The target is a Coat F domain protein from Clostridia, possibly a single domain of the full protein, and the binder is a 118-residue nanobody. The structures and binding outcomes described here all come from prediction, and none has been measured in an experiment.

Target sequence: MTQTSDTNHENLEALIAEIEKACLEMYLSERAFQWAQNDPEAVDLAIIRKQAAVEHFDFLIKQAKKTGLKLDKNQLINKILK

Starting nanobody: QVQLVESGGGLVQAGGSLRLSCVVSGSTLGYLKSGWYRQAPGKQRELVAAIFTAGTTNYVDSVKGRFTISKDNAKKTVYLQMNSLKPEDTADYFCNLDSIDFDVPAVWGQGTQVTVSS

Co-folded model of the target and the binder:
């Protein structure tokens, strides 16, 4: 890896893009759960999917905070989904 | 220090088209989204279109199908293509950058006037 400064800038931009995608996945997994309500296997899968989406978003928020960014989880969700 | 300069506004007849440009000078590191807002006299500023770092777009219902937001990262420019313009689109149009960091305030341009005559 020979692109240290460009890699750091690209890494932060990629992290921000992943945070947006993870926020959208939390929204989509909640809708999938609502769709699944009459099928026990689909409900079980939707619960796992939703839990994974929430944990992934929380992980990415923690990674972003390590870079010095000051994030508010609820404000960020509102900016992305509204 | 980040600065935004809008251009491309003007007078156009109803049914016409305009393309607004927003040139960003300075670093865009840490920004989540950029957007176009508009404000008609006596009204509150409203979101028209937004484009996020991941490329997702969002539009107010009244412009869906007529306006397209896009960006060119190499030129650090955000565009608003406005087609099928209506007199109700008449407003000052403002470009904005909004940061993922809640301690960094949004940056606004000075605006470009769009006037649509019937």

Residues are numbered sequentially along each chain, not by an antibody scheme. The starting design sits against two helical stretches of the target and a neighbouring loop. In CDR1, Leu29 rests on target His9 and Leu12, and Leu32 on target Lys79 and Ile80. In CDR2, Phe52 spans target Glu20, Lys79 and Ile80, Thr53 meets target Ile16, and Ala54 and Thr56 hydrogen-bond to Glu20.

In CDR3, Asp98 forms a salt bridge with target Lys79, and Ile100 lies among target Ile16, Leu69, Leu71 and Leu76. Asp101, Phe102 and Asp103 follow the target loop around Lys70. This design is the first lead, and every substitution is made in the nanobody.

## Variant 1

Leu32Ile in CDR1 and Asn58Lys in CDR2 together come out ahead in the prediction. Residue 32 keeps target Ile80 and trades Lys79 for Ile16, a hydrophobic partner well suited to isoleucine. Asn58 only grazes target Lys82, whereas the longer Lys58 packs against it and hydrogen-bonds to the backbone of Lys79, Ile80 and Lys82. Its amine plausibly caps the exposed carbonyls at the helix end. Either substitution could account for the gain, and both are carried forward.

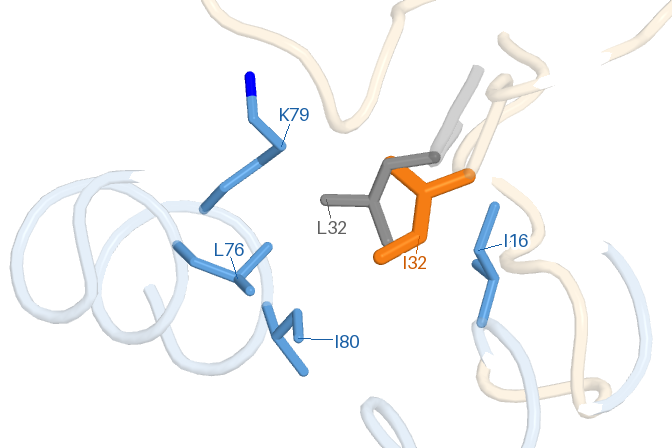
Leu32Ile beside target Ile16, Leu76, Lys79 and Ile80, with the old side chain in gray, the new one in orange and target residues in blue. In every panel, a dashed line is a polar contact in that particular model; the description keeps to bonds found in a majority of the models.

## Variant 2

Ile32Tyr has a strongly negative predicted effect. Ile32 fits against target Ile16 and Ile80, but with tyrosine no reliable binding pose emerges. The space between those helices is probably too tight for an aromatic ring.

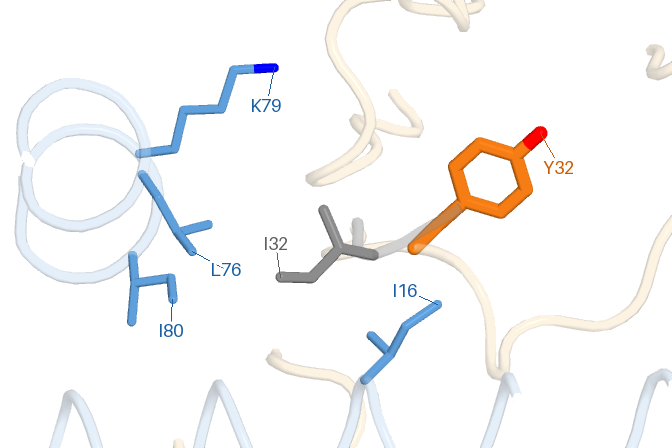
Ile32Tyr with target Ile16, Leu76, Lys79 and Ile80.

## Variant 3

With Lys58Tyr, the design comes out far behind in the prediction. The complex cannot be modelled with confidence, so the new contacts are unknown. A rigid, uncharged tyrosine presumably cannot reproduce lysine's hydrogen bonds to the backbone at the target's C-terminus.

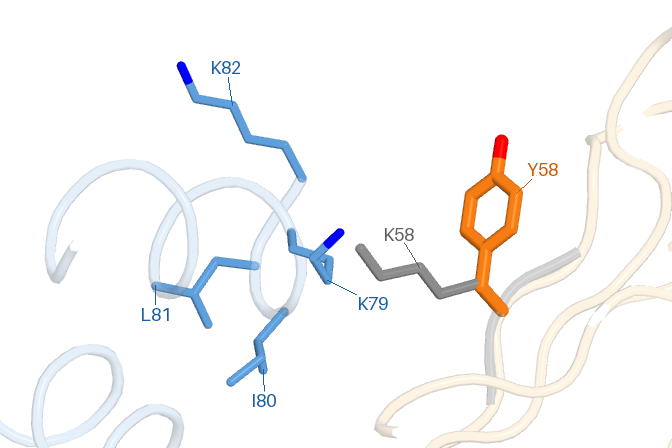
Lys58Tyr, laid onto the earlier design's pose, with target Lys79, Ile80, Leu81 and Lys82.

## Variant 4

Thr56Asn and Asp98Tyr together are strongly negative in the prediction, and no dependable pose results. In the current lead, Thr56 hydrogen-bonds to target Glu20 and Asp98 pairs with target Lys79. Tyrosine cannot form that salt bridge, and asparagine places its polar groups differently from threonine, so either could be responsible.

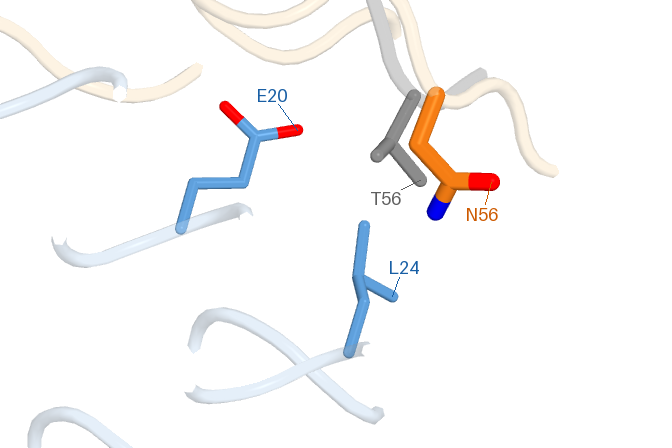
Thr56Asn with target Glu20 and Leu24.

## Variant 5

The predicted effect of Phe102Val with Ala106Pro, both in CDR3, is positive. Valine gives up phenylalanine's contact with target Leu71 but keeps the packing on Lys70 and Asp72 and the main-chain hydrogen bond to Lys70. Neither residue at 106 contacts the target consistently.

The contacts do not explain the gain. Valine's preference for an extended backbone or proline's stiffening of the loop might contribute. Both substitutions join the current lead.

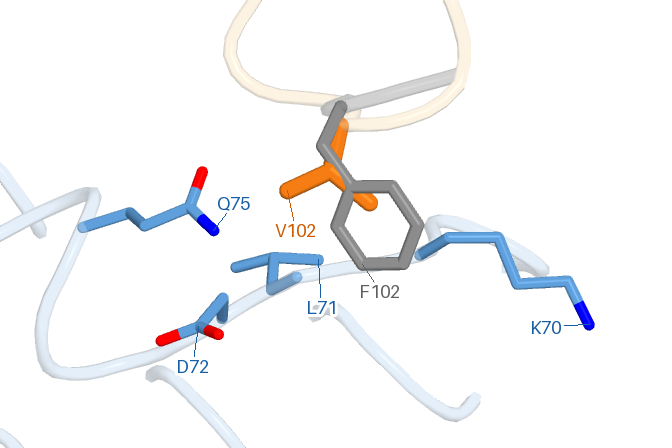
Phe102Val with target Lys70, Leu71, Asp72 and Gln75.

## Variant 6

Phe52Ile plus Asp101Gln comes out behind in the prediction. Ile52 still reaches target Glu20 but loses the ring's contacts with Lys79 and Ile80. Gln101 retains the hydrogen bond to the backbone of target Lys70 and the contact with Leu69, but no longer packs on Lys70. Backbone bonds from binder Gly55 and Thr56 to Glu20 also disappear. New hydrogen bonds from binder Lys33 and Thr53 apparently do not compensate.

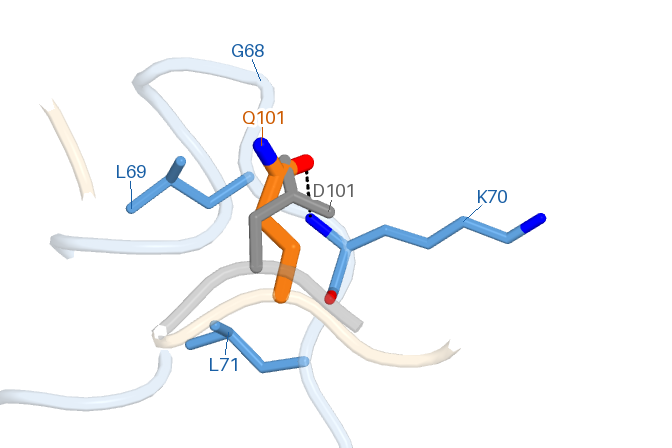
Asp101Gln with target Gly68, Leu69, Lys70 and Leu71.

## Variant 7

Asp101Val alone has a negative predicted effect. Valine packs on target Lys70 but cannot make aspartate's hydrogen bond to its backbone, and both it and binder Ile100 lose touch with target Leu69. Although binder Asp103 gains bonds to target Gln75, the result suggests that Asp101 helps seat CDR3 on the loop.

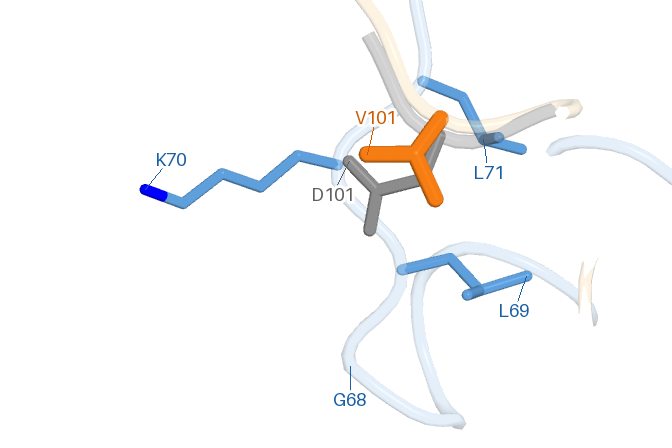
Asp101Val with target Gly68, Leu69, Lys70 and Leu71.

## Variant 8

Combining Phe52Trp with Asp101Tyr puts the design far behind in the prediction. Trp52 keeps target Glu20 and Ile80 and exchanges packing on Lys79 for a hydrogen bond to its backbone. Tyr101 contacts only target Leu69, losing the bond to Lys70. Binder Gly55 and Thr56 lose their backbone bonds to Glu20, and Lys58 its bond to Lys79, so the larger rings may be displacing their neighbours.

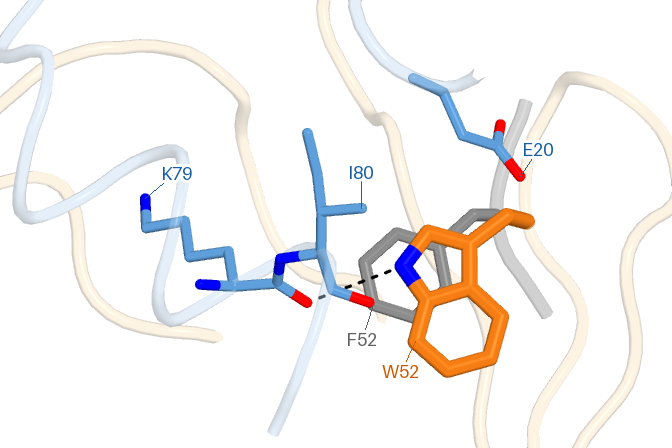
Phe52Trp with target Glu20, Lys79 and Ile80.

## Variant 9

For Thr56Lys with Asp101Asn, the predicted effect is strongly negative. Lysine might seem a natural partner for target Glu20, yet it hardly reaches that residue, and threonine's hydrogen bonds and its packing on target Leu24 are gone. Asn101 merely brushes target Leu69 and Lys70. Both sites loosen, which suggests that their geometry is hard to mimic with other polar residues.

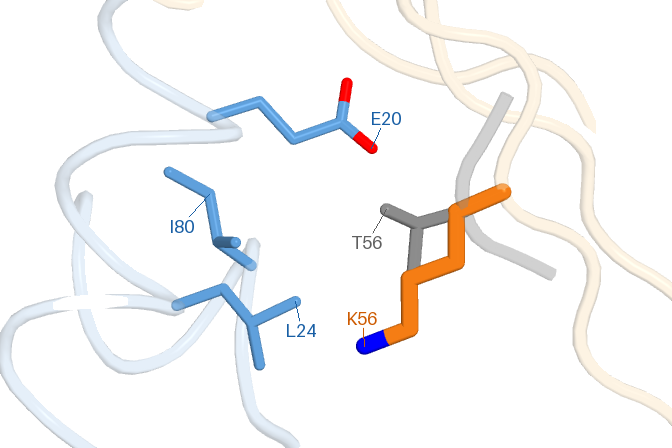
Thr56Lys with target Glu20, Leu24 and Ile80.

## Variant 10

Ser99Tyr with Val102Tyr comes out about level in the prediction, and the current lead stays. Residue 99 only skims target Lys79 in either form. Tyr102 packs on target Leu71 in place of Asp72 and keeps the main-chain bond to Lys70. That bond needs no particular side chain, which may explain the tolerance at 102.

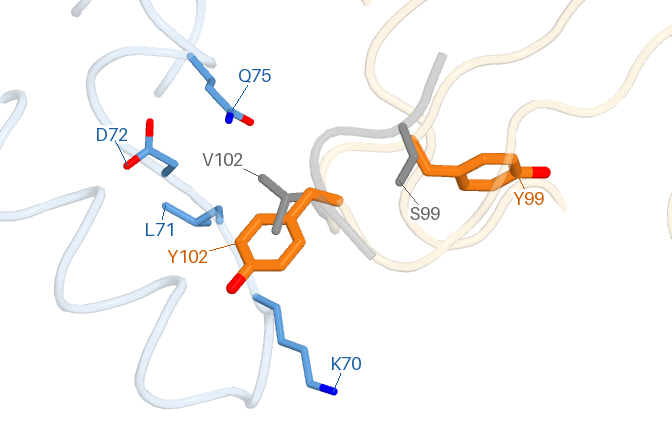
Val102Tyr and Ser99Tyr with target Lys70, Leu71, Asp72 and Gln75.

## Variant 11

The pair Tyr31Val and Thr53Asn falls behind in the prediction. Residue 31 stays at the fringe of target Ile16. Asn53 gains a hydrogen bond to the backbone of target Glu13 but loses threonine's packing on Ala17, and binder Gly55 and Thr56 lose their backbone bonds to target Glu20. A more polar side chain may suit this patch poorly, though it is not tested alone.

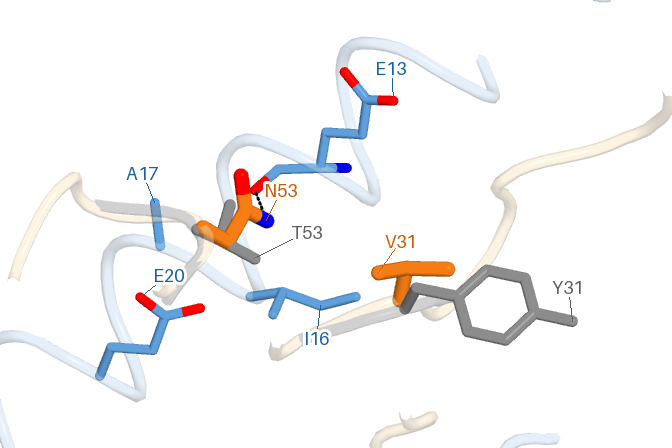
Thr53Asn and Tyr31Val with target Glu13, Ile16, Ala17 and Glu20.

## Variant 12

Thr53Ile comes out ahead in the prediction. Isoleucine keeps the packing on target Ile16 and Ala17 and the backbone bond to Glu20, and extends to Glu13. It is branched like threonine, so it probably covers more of this largely nonpolar helix face without disturbing CDR2. The substitution is carried forward.

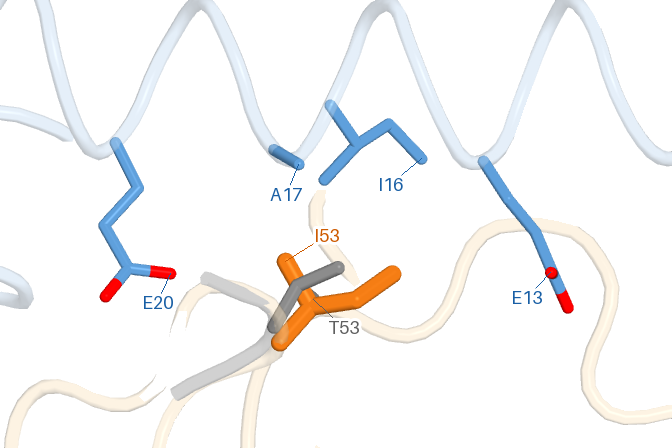
Thr53Ile with target Glu13, Ile16, Ala17 and Glu20.

## Variant 13

The predicted effect of Tyr31Phe with Asp103Ser is neutral, and neither is kept. Phe31 is as marginal to target Ile16 as tyrosine, while Ser103 gives up most of aspartate's contact with target Lys70. The salt bridge seen there at the start is already absent from the current lead, so there may be little to lose.

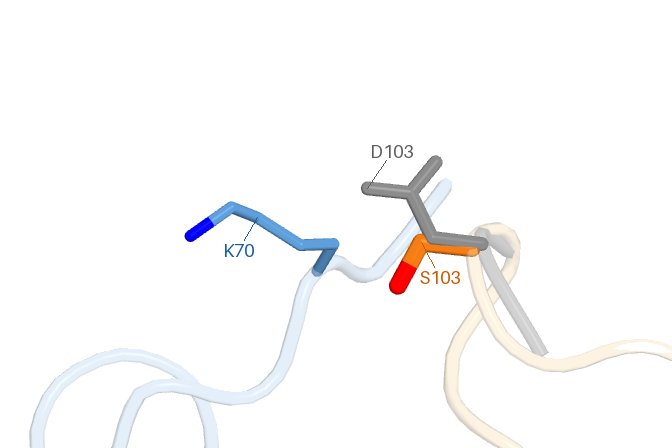
Asp103Ser with target Lys70.

## Variant 14

Ile32Phe together with Asp101Leu has a large negative predicted effect. Phe32 loses target Ile16 and Ile80 and finds no stable replacement. CDR1 appears to shift, with Leu29 leaving target His9 and Leu12 while Thr28 and Tyr31 pick up contacts on that helix. Leu101 packs on target Leu69 and Leu71 but lacks the hydrogen bond to Lys70. Both changes resemble earlier unfavourable ones.

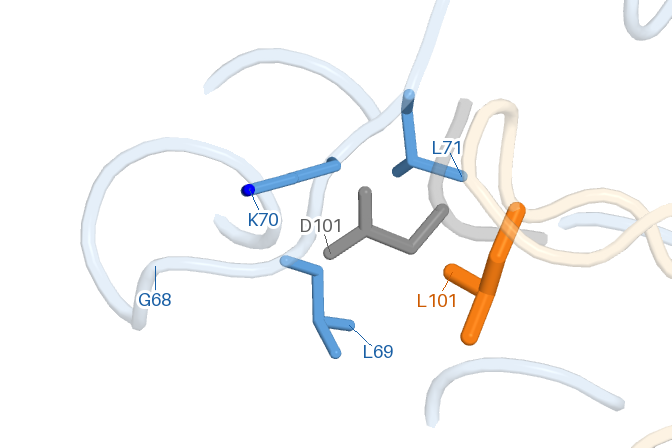
Asp101Leu with target Gly68, Leu69, Lys70 and Leu71.

## Variant 15

Ile32Phe with Asp98Gln lands far behind in the prediction, without a trustworthy pose. A ring again replaces the isoleucine that meets target Ile16 and Ile80, and glutamine removes the charge that pairs with target Lys79. The cost of losing that salt bridge cannot be separated from the change at 32.

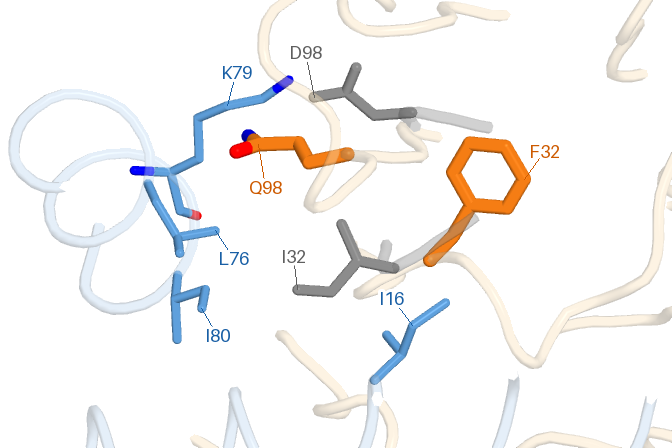
Ile32Phe and Asp98Gln with target Ile16, Leu76, Lys79 and Ile80.

## Variant 16

Leu29Ser leaves the prediction essentially unchanged and is not adopted. The smaller serine keeps the contact with target His9 and drops Leu12, so hydrophobic packing at this edge seems to add little.

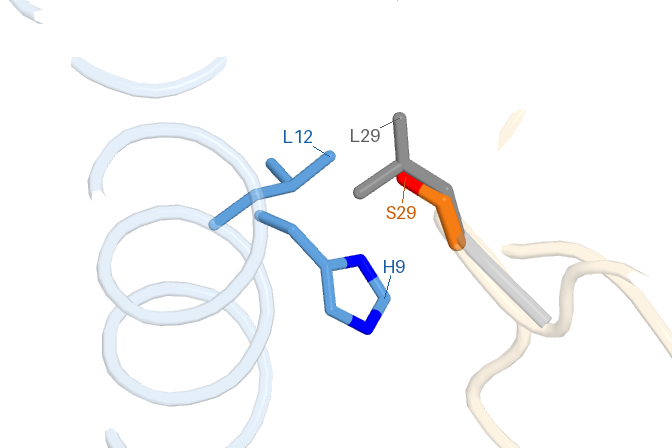
Leu29Ser with target His9 and Leu12.

## Variant 17

With Tyr31Lys and Ile32Tyr, the predicted effect is sharply negative, and the binder has no well-defined placement. Tyr31 has only a slight contact with target Ile16 to lose, whereas Ile32 packs on both Ile16 and Ile80. Ile32Tyr does much the same alone, so little can be learned about Lys31.

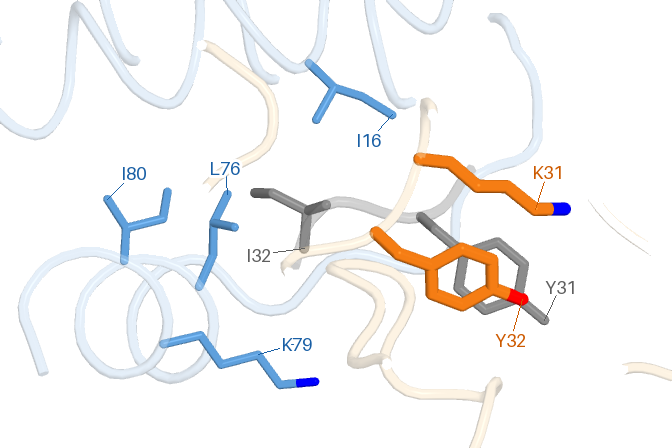
Ile32Tyr and Tyr31Lys with target Ile16, Leu76, Lys79 and Ile80.

## Variant 18

Tyr31Leu and Phe52His come out far behind in the prediction, again with an uncertain pose. Residue 31 is peripheral, so the likelier cause is the smaller, more polar histidine, which may not replace phenylalanine's packing across target Glu20, Lys79 and Ile80.

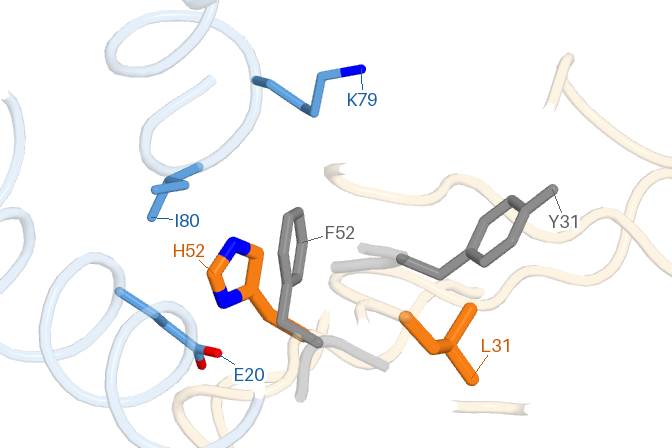
Phe52His and Tyr31Leu, laid onto the earlier design's pose, with target Glu20, Lys79 and Ile80.

## Variant 19

Ser27Val with Ile53Arg has a negative predicted effect. Val27 loses serine's faint contact with target His9. Arg53 retains isoleucine's contacts and adds a salt bridge to target Glu13, so the contacts do not account for the decline. Confining a long, charged side chain over target Ile16 and Ala17 may cost more than the bridge returns, but Val27 could also contribute.

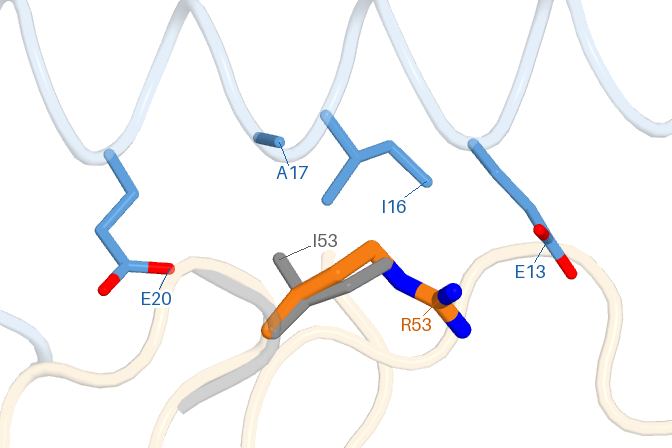
Ile53Arg with target Glu13, Ile16, Ala17 and Glu20.

## The final design

Variant 12 is the best design overall, carrying Leu32Ile, Thr53Ile, Asn58Lys, Phe102Val and Ala106Pro. It comes out far ahead of the start in the prediction, with moderate confidence in the modelled interface.

Final nanobody: QVQLVESGGGLVQAGGSLRLSCVVSGSTLGYIKSGWYRQAPGKQRELVAAIFIAGTTKYVDSVKGRFTISKDNAKKTVYLQMNSLKPEDTADYFCNLDSIDVDVPPVWGQGTQVTVSS

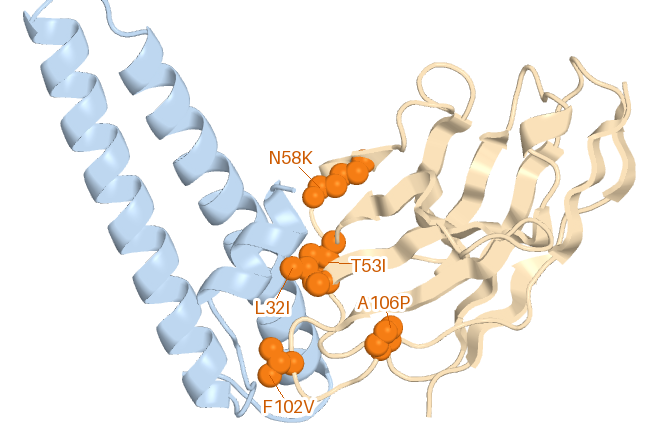
The whole final complex, with the target in pale blue, the binder in pale orange and the side chains that differ from the start as orange spheres.

## What this target wants

The predictions favor compact hydrophobic side chains on the target's helices: isoleucine at binder position 32 against Ile16 and Ile80, and at 53 against Glu13, Ile16 and Ala17. Phe52 bridges the helices, and Ile100, which is never varied, fills the patch around target Leu69, Leu71 and Leu76.

Around this core, they favor the CDR2 backbone and Thr56 bonding to target Glu20, Lys58 at the target's C-terminal backbone, and Asp101 and the main chain of residue 102 holding target Lys70. Asp98 is best left paired with target Lys79, although it, Phe52 and Thr56 are only changed alongside other residues. Binder positions 29, 99, 102 and 103 appear more forgiving, as does 31 for a conservative swap.

The predictions disfavor aromatic rings at 32, tyrosine at 58 and every tested replacement of Asp101. Variants with asparagine or arginine at 53 also trail despite new polar contacts, so an added hydrogen bond or salt bridge is not enough by itself to improve predicted binding.